Side-chain replacements in a nanobody against a MerR regulatory protein

The target was a MerR regulatory protein from Actinomycetes: MGEGTGEVGGRTMQIGEVAERVGLSLRSIRHYDDVGLVPPSARSEGGFRLYTEDDVERLRRVKHIVPLGFSLEETSRMLELLESGAVGDDPAVLDGFLERARRGRETLARKLAQADELLAELEGLAH

The starting nanobody, numbered sequentially along its chain, was: EVQLVESGGGVVQPGGSLRLSCVASRIDFEDYDLAWYRQTPGNQRDWLATIGYDGGTSYADSVKGRFTVSRDNAKNTVYLQMNSLRPEDTALYYCRDGDYNYWGQGTLVTVSS

Folding the sequences together gives this model.
């Protein structure tokens, strides 16, 4: 989709390509811009959002973090921690994020088990 | 895939007005940013106006105050109201989707004295 020019070096993409690559909806990606979590690196003259490969990687991380139950502020803090390499500047903060992530994983595991129970019931009816 | 179809072009006198329409199909229209461009022979397409999914608008300096972009989500349509038309506004006018970069076929506006 066009090469990036101006204030960003390297390739940029419009939001549709980003959505396909990350597996997020257009609404989710725009929401993350609107709340300041992952803004596009640039905008075209017409105001269309332009994303870089780094932006795509940030969106991938958001896609993994948010379903675990992190707030937008917590997600932003975690992204900064991961990108800066400043892990452990405050071990209590990192431990808190780990505990929240583990709990989020447990919640997802329960939801998966509930879905499996429904599928088993429905598959039984198809016999 | 997205299909965009422009209409409403025609011949008008200088100082006149015209309203262009762009009907979008095969999209969740209310989620899309849409824009108007125009092109004269031998030149690149020039951006004119954008309307975001949220209704926010922006305009090129050359048309600010004369052109108004709007949308009707119930009709899957974006409009360009063009007032105080000038001979230099003569061009092929295109609708563009800003998310997947699809273009319409264009509609011709001729402003002649």
């Amino acid at each position: 989709m066009g090469e990036g020019t101006g204030e960003v070096g390297g390739r940029t993409m419009q939001i549709g390509e980003v959505a396909e690559r990350v597996g997020l909806s257009l609404r989710s990606i725009r929401h993350y811009d609107d709340v300041g979590l992952v803004p596009p690196s640039a905008r075209s003259e017409g105001g269309f959002r332009l994303y870089t490969e780094d932006d795509v990687e940030r969106l991938r991380r958001v896609k993994h973090i948010v379903p675990l139950g992190f707030s937008l502020e917590e997600t932003s803090r975690m992204l900064e921690l991961l990108e800066s390499g400043a892990v452990g500047d405050d071990p209590a903060v990192l431990d808190g994020f780990l505990e929240r992530a583990r709990r989020g994983r447990e919640t997802l595991a329960r939801k998966l088990a509930q879905a499996d129970e429904l599928l088993a019931e429905l598959e039984g009816l198809a016999h | 895939e997205v299909q965009l179809v422009e209409s409403g072009g025609g011949v008008v006198q200088p100082g006149g007005s015209l309203r262009l329409s762009c009907v979008a199909s095969r999209i969740d229209f209310e989620d899309y940013d849409l824009a108007w461009y125009r092109q004269t022979p031998g030149n690149q397409r020039d951006w004119l106006a954008t309307i975001g999914y949220d209704g926010g608008t922006s305009y090129a300096d050359s048309v600010k105050g004369r052109f108004t972009v709007s949308r009707d989500n119930a009709k899957n349509t974006v409009y360009l109201q063009m007032n105080s038309l000038r001979p230099e506004d003569t061009a092929l006018y295109y609708c563009r989707d800003g998310d997947y970069n699809y273009w319409g076929q264009g509609t011709l506006v001729t402003v002649s004295s």

All structures and effects came from computational prediction, and none was confirmed by experiment.

1. In the p.Asn101Tyr variant, predicted recognition of the target was poorer. Asn101, in the binder's CDR3 loop, had only grazed target Gln14. With tyrosine there, the complex could not be modelled reliably, and so faint an original contact offered little explanation.

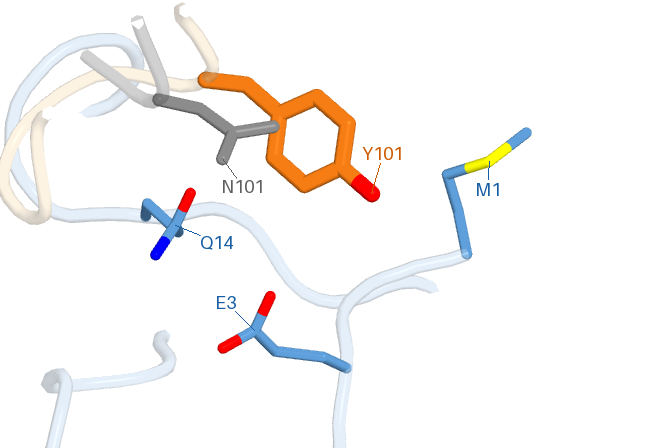
The p.Asn101Tyr replacement near target Gln14, with the old side chain gray, the new one orange and target residues blue. Only one of the repeated predictions is pictured each time, with dashes for its possible hydrogen bonds; the discussion ignores those that don't recur across predictions.

2. The binder bearing p.Asp33Ala and p.Asp99Trp was predicted to stick less well than the parent sequence. Asp33 in CDR1 had rested on target Phe48 and formed a salt bridge with Arg49. Asp99 in CDR3 had lain against target Ile15 and Leu26, paired with Arg30 and made a backbone hydrogen bond with Gly16. No dependable pose emerged; lost charges or tryptophan's bulk could have been responsible.

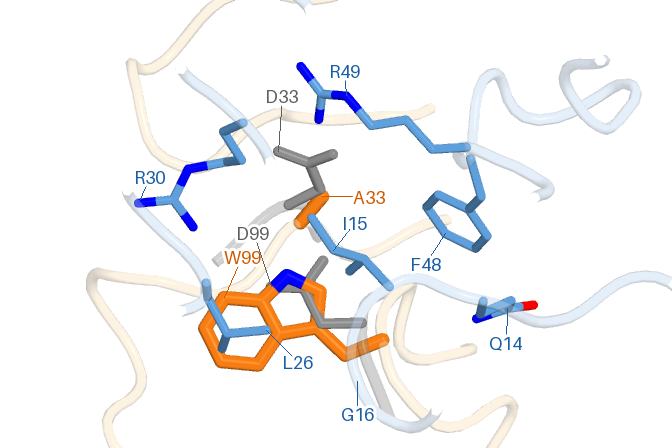
The p.Asp33Ala and p.Asp99Trp replacements with target Ile15, Leu26, Arg30, Phe48 and Arg49.

3. When the binder took on p.Gly98Phe, its computed engagement with the target was impaired. Gly98 in CDR3 had just brushed target Gln14 and Phe48. The variant's placement was uncertain, perhaps because a rigid aromatic ring could not fit where there had been no side chain.

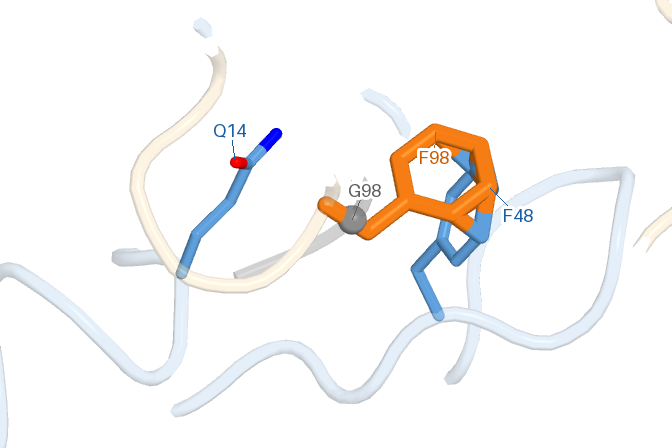
The p.Gly98Phe replacement beside target Gln14 and Phe48.

4. Incorporating p.Asp33Glu and p.Thr50Ile reduced predicted affinity. Glutamate kept the charge that had paired with target Arg49 but placed it one carbon farther out. Isoleucine lacked the hydroxyl of CDR2 Thr50, which had hydrogen-bonded to the backbone of target Gly46 while sitting against Phe48. Either change might have disturbed this patch, and no trustworthy pose was obtained.

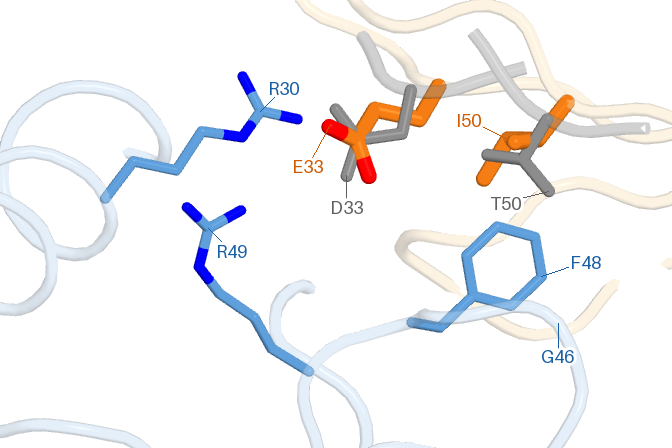
The p.Asp33Glu and p.Thr50Ile replacements with target Gly46, Phe48 and Arg49.

5. As for p.Tyr53Leu with p.Asp99Phe, the binder ended up binding worse in the prediction. Tyr53 in CDR2 had leaned on target Arg30 and hydrogen-bonded to Asp34, while binder Asp99 had paired with the same arginine. The complex was left unresolved, possibly because two hydrophobic side chains suited this charged surface poorly.

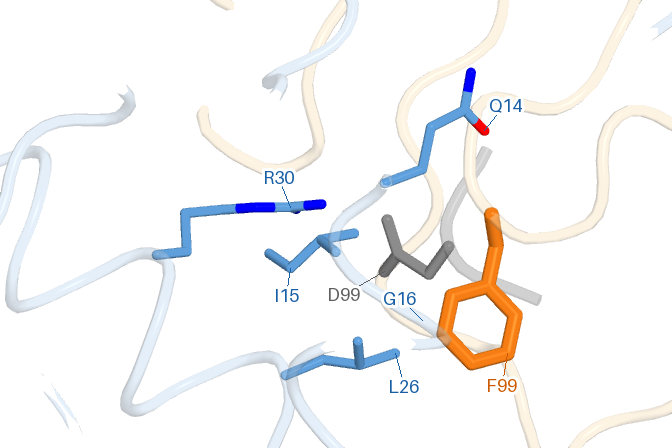
The p.Asp99Phe replacement among target Ile15, Gly16, Leu26 and Arg30.

6. Predicted affinity following p.Glu30Leu and p.Tyr53Phe decreased relative to the parent sequence. Leucine could not reproduce the salt bridge from CDR1 Glu30 to target Arg27, and phenylalanine lacked the hydroxyl that had reached target Asp34. The variant had no well-defined pose, and the two losses could not be weighed separately.

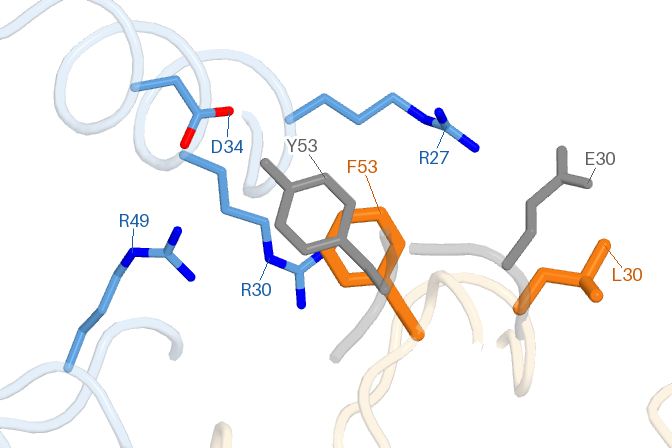
The p.Glu30Leu and p.Tyr53Phe replacements near target Arg27, Arg30 and Asp34.

7. In the variant combining p.Asp31Phe and p.Thr50Phe, modelled recognition was poorer. Asp31 in CDR1 had lain against target Arg27 in a salt bridge, with its backbone bonded to Arg30. That charge and the Thr50 hydroxyl facing target Gly46 both gave way to large nonpolar rings, which may explain why no reliable complex was found.

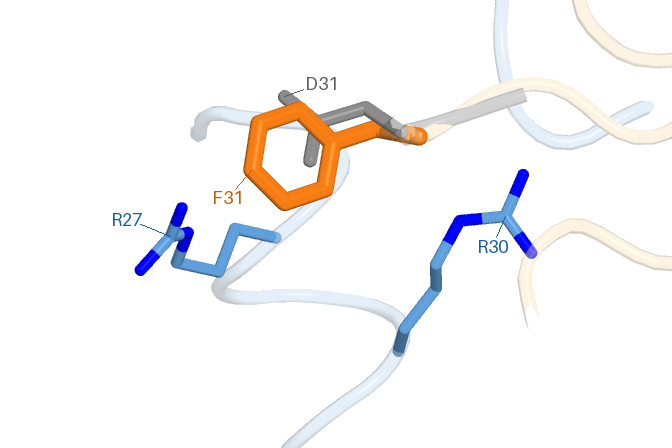
The p.Asp31Phe replacement beside target Arg27 and Arg30.

8. The binder bearing p.Asp99Asn was predicted to stick far better than the parent sequence, and it became the new parent. Asn99 kept the contact with target Ile15 and the backbone bond with Gly16, but gave up Leu26 and the Arg30 salt bridge. Binder Asn101 settled against target Gln14. Meanwhile, binder Asp31 lost its packing on target Arg27, binder Asp33 its salt bridge to Arg49, and binder Tyr53 its bond to Asp34.

These contacts did not readily explain so large a gain. One possibility was that a neutral amide cost less to shield from water than a carboxylate of similar shape.

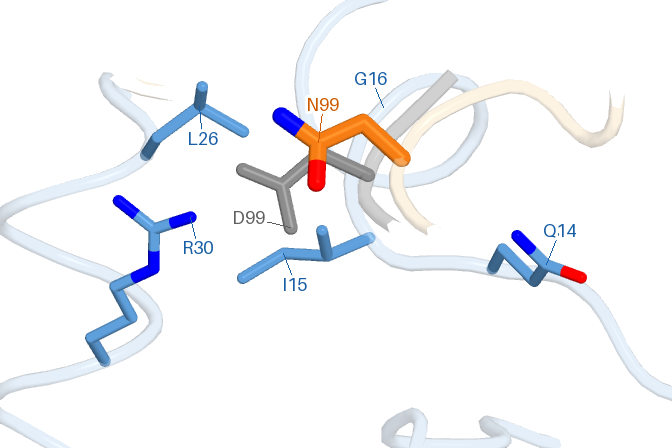
The p.Asp99Asn replacement with target Ile15, Gly16, Leu26 and Arg30.

9. When the binder took on p.Asp31Glu and p.Asp97Val, its predicted engagement was severely impaired. Asp31 had bonded to target Arg30 through its backbone, and CDR3 Asp97 had lain at the fringe of target Gln14 and Phe48. The variant could not be placed with confidence, and those modest contacts did not account for the drop.

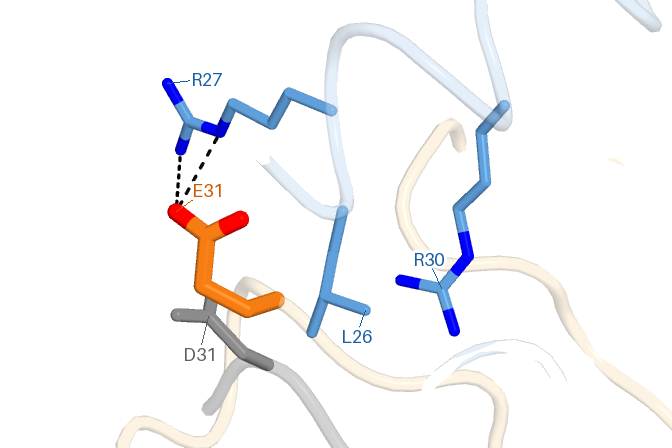
The p.Asp31Glu replacement near target Leu26, Arg27 and Arg30.

10. Incorporating p.Gly56Ser and p.Asn99Asp reduced computed affinity. Position 56 in CDR2 made no lasting contact as either residue. Asp99 recovered target Leu26 and the salt bridge with Arg30, yet the variant still fell behind. An effect of serine could not be excluded, but the result agreed with the earlier preference for a neutral residue at 99.

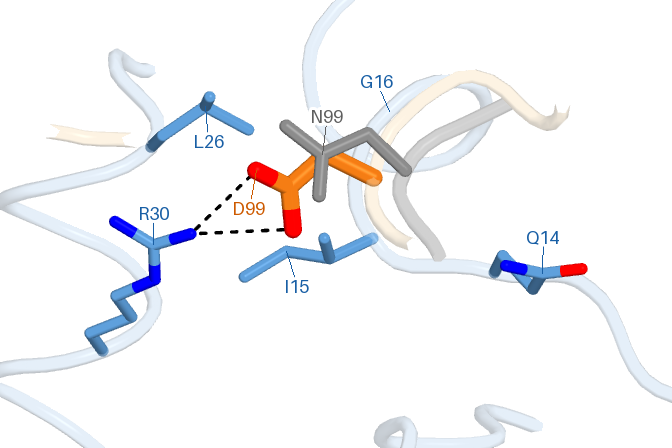
The p.Asn99Asp replacement with target Ile15, Gly16, Leu26 and Arg30.

11. As for p.Asp97Val with p.Gly98Asp, the binder ended up with better predicted binding, and both replacements entered the parent sequence. Gly98 had by then formed a backbone hydrogen bond to target Gln14. Val97 now supplied such a bond, while Asp98 bonded to Gln14 and fitted against target Ile15 and Phe48.

Binder Asn99 left target Ile15 and gained a backbone bond with Glu17, and binder Tyr100 moved from Gly16 to Glu17. Binder Tyr32 gained contact with target Leu26, while Thr50 lost its contact with Phe48. Moving the acid one position along CDR3 appeared to reseat the loop, although neither replacement could be credited alone.

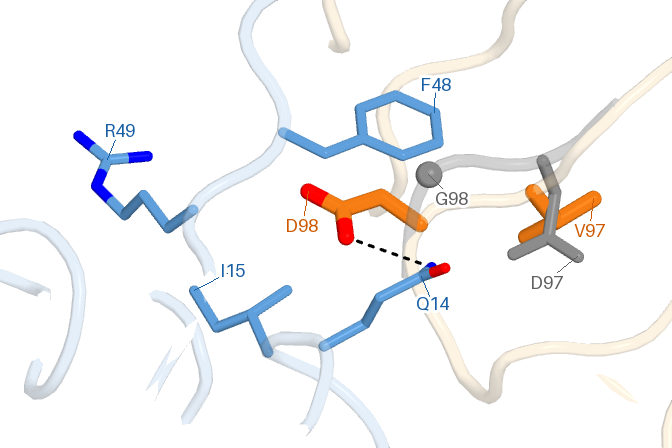
The p.Asp97Val and p.Gly98Asp replacements with target Gln14, Ile15 and Phe48.

12. Predicted affinity following p.Asp31Glu and p.Tyr32His increased over that of the parent sequence, and both were carried forward. Glu31 kept the backbone bond to target Arg30, and the smaller ring of His32 still rested on Leu26. The contacts changed instead in CDR3, where the backbone bond with target Gly16 passed from Asn99 to Asp98, and the Asn99 side chain reached the backbone of Glu17. Val97 and Asp98 lost their bonds to target Gln14.

The benefit may therefore have been indirect. Glu31 and Val97, which had fared badly together in variant 9, now coexisted, suggesting that their effects depended on the neighboring residues.

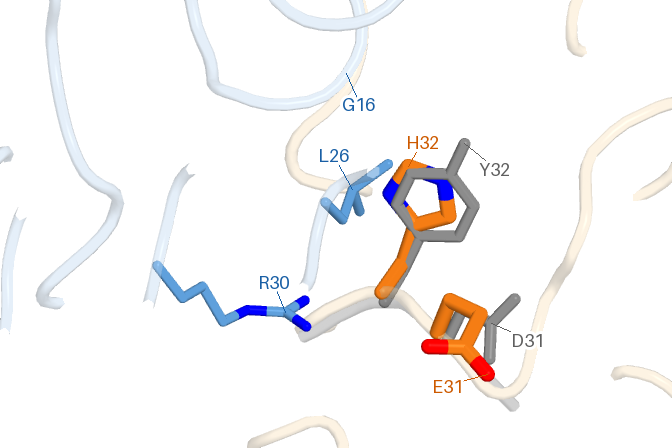
The p.Asp31Glu and p.Tyr32His replacements near target Leu26 and Arg30.

13. In the p.Asp98Asn variant, predicted recognition was far poorer. Asp98 had nestled against target Ile15 and Phe48, with its backbone bonded to Gly16. Asparagine had nearly the same shape but gave no dependable pose. The carboxylate itself thus seemed important, although no salt bridge had been seen to explain why. The same exchange had helped at binder position 99.

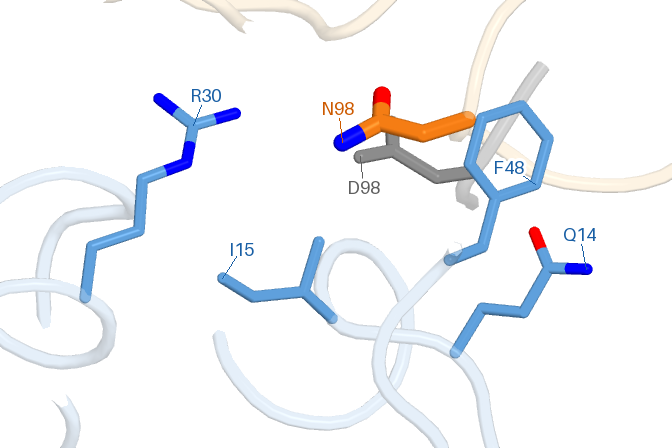
The p.Asp98Asn replacement with target Gln14, Ile15, Arg30 and Phe48.

14. The binder bearing p.Tyr53Asp and p.Asn99Asp was expected to stick far less well than the parent sequence. Asp53 stayed against target Arg30 and added a salt bridge. Asp99 kept contact with target Gly16 and made a backbone bond to Gln14, but lost both hydrogen bonds with Glu17. Repulsion from that glutamate was plausible, though removing the Tyr53 ring might also have contributed. Again, a new salt bridge did not ensure improvement.

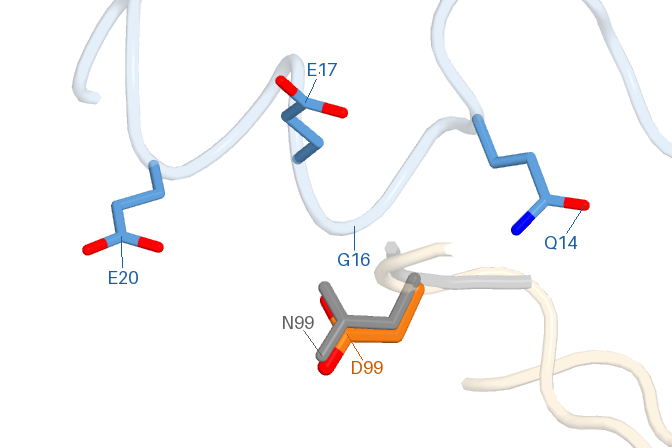
The p.Asn99Asp replacement with target Gln14, Gly16, Glu17 and Glu20.

15. When the binder took on p.Asp98Ile and p.Asn101Leu, its modelled engagement was greatly impaired. Asn101 had only skimmed target Gln14, whereas Asp98 had sat against Ile15 and Phe48. Isoleucine might seem suited to those hydrophobic neighbors, but no convincing pose resulted. Loss of the carboxylate was the likelier cause, given variant 13.

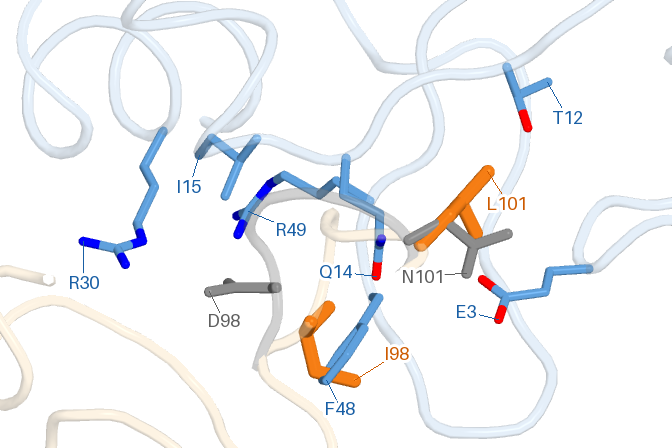
The p.Asp98Ile and p.Asn101Leu replacements, overlaid on the parent's pose, near target Gln14, Ile15 and Phe48.

16. Incorporating p.Leu34Phe left predicted affinity about the same, and the parent sequence was retained. Both side chains at this CDR1 position were only marginally in contact with target Phe48. Binder Val97 regained its backbone bond to target Gln14, without evident benefit.

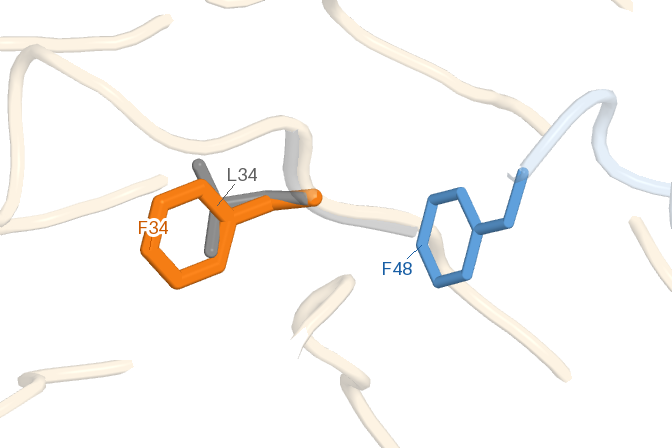
The p.Leu34Phe replacement near target Phe48.

17. As for p.Leu34Gly with p.Asp98Leu, the binder ended up with much worse predicted binding and no reliable pose. Leu34 had scarcely met target Phe48, but glycine may have loosened the nanobody's own structure. Leucine at 98 again removed the acid beside target Ile15 and Phe48. The two effects could not be separated.

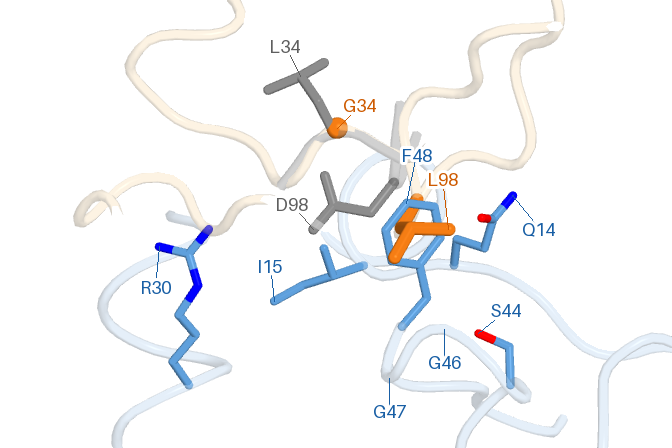
The p.Leu34Gly and p.Asp98Leu replacements, overlaid on the parent's pose, near target Ile15 and Phe48.

The best design overall was variant 12, which carried p.Asp31Glu, p.Tyr32His, p.Asp97Val, p.Gly98Asp and p.Asp99Asn. It was predicted to bind far better than the starting nanobody, with moderate confidence in its interface. Its sequence was: EVQLVESGGGVVQPGGSLRLSCVASRIDFEEHDLAWYRQTPGNQRDWLATIGYDGGTSYADSVKGRFTVSRDNAKNTVYLQMNSLRPEDTALYYCRVDNYNYWGQGTLVTVSS

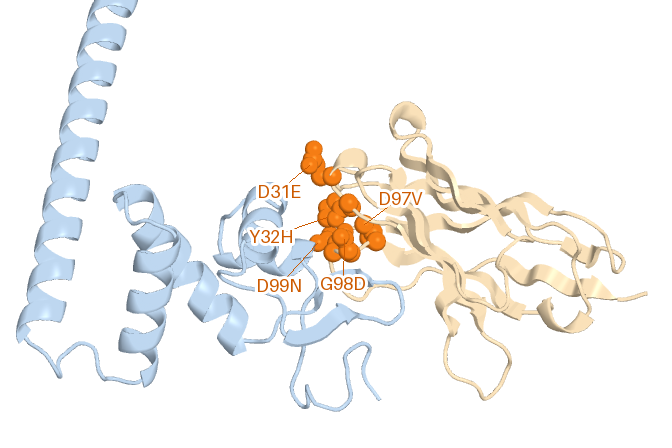
The whole final complex, with the target pale blue, the binder pale orange and side chains differing from the start as orange spheres.

The predictions favored a CDR3 fitted along target Gln14 to Glu20. The clearest preferences were for aspartate at binder position 98, against target Ile15 and Phe48, and neutral asparagine at 99, bonded to the backbone of Glu17. Binder Tyr100 used its ring and hydrogen bonds to engage target Gln14, Glu17 and Glu20, while binder Arg96 bonded to Gln14.

Target Phe48 was also flanked by binder Asp33, Ala35 and Arg96. In the neighboring target loop, Glu45 and Gly46 met framework Trp47, and Gly46 bonded to the small polar Thr50. On the helical face, binder rings at 32 and 53 rested on target Leu26 and Arg30 respectively, and the backbone of Glu31 bonded to Arg30. These roles rested on modelled contacts and paired replacements, so they were less certain.

The predictions disfavored removing the acid at binder position 98, restoring one at 99, or placing tyrosine at 101. Variants that exchanged polar interface residues for large hydrophobic ones consistently fared worse, as did those that added salt bridges to target Arg30. Short polar side chains, with the charge at the appropriate loop position, appeared to suit this target best.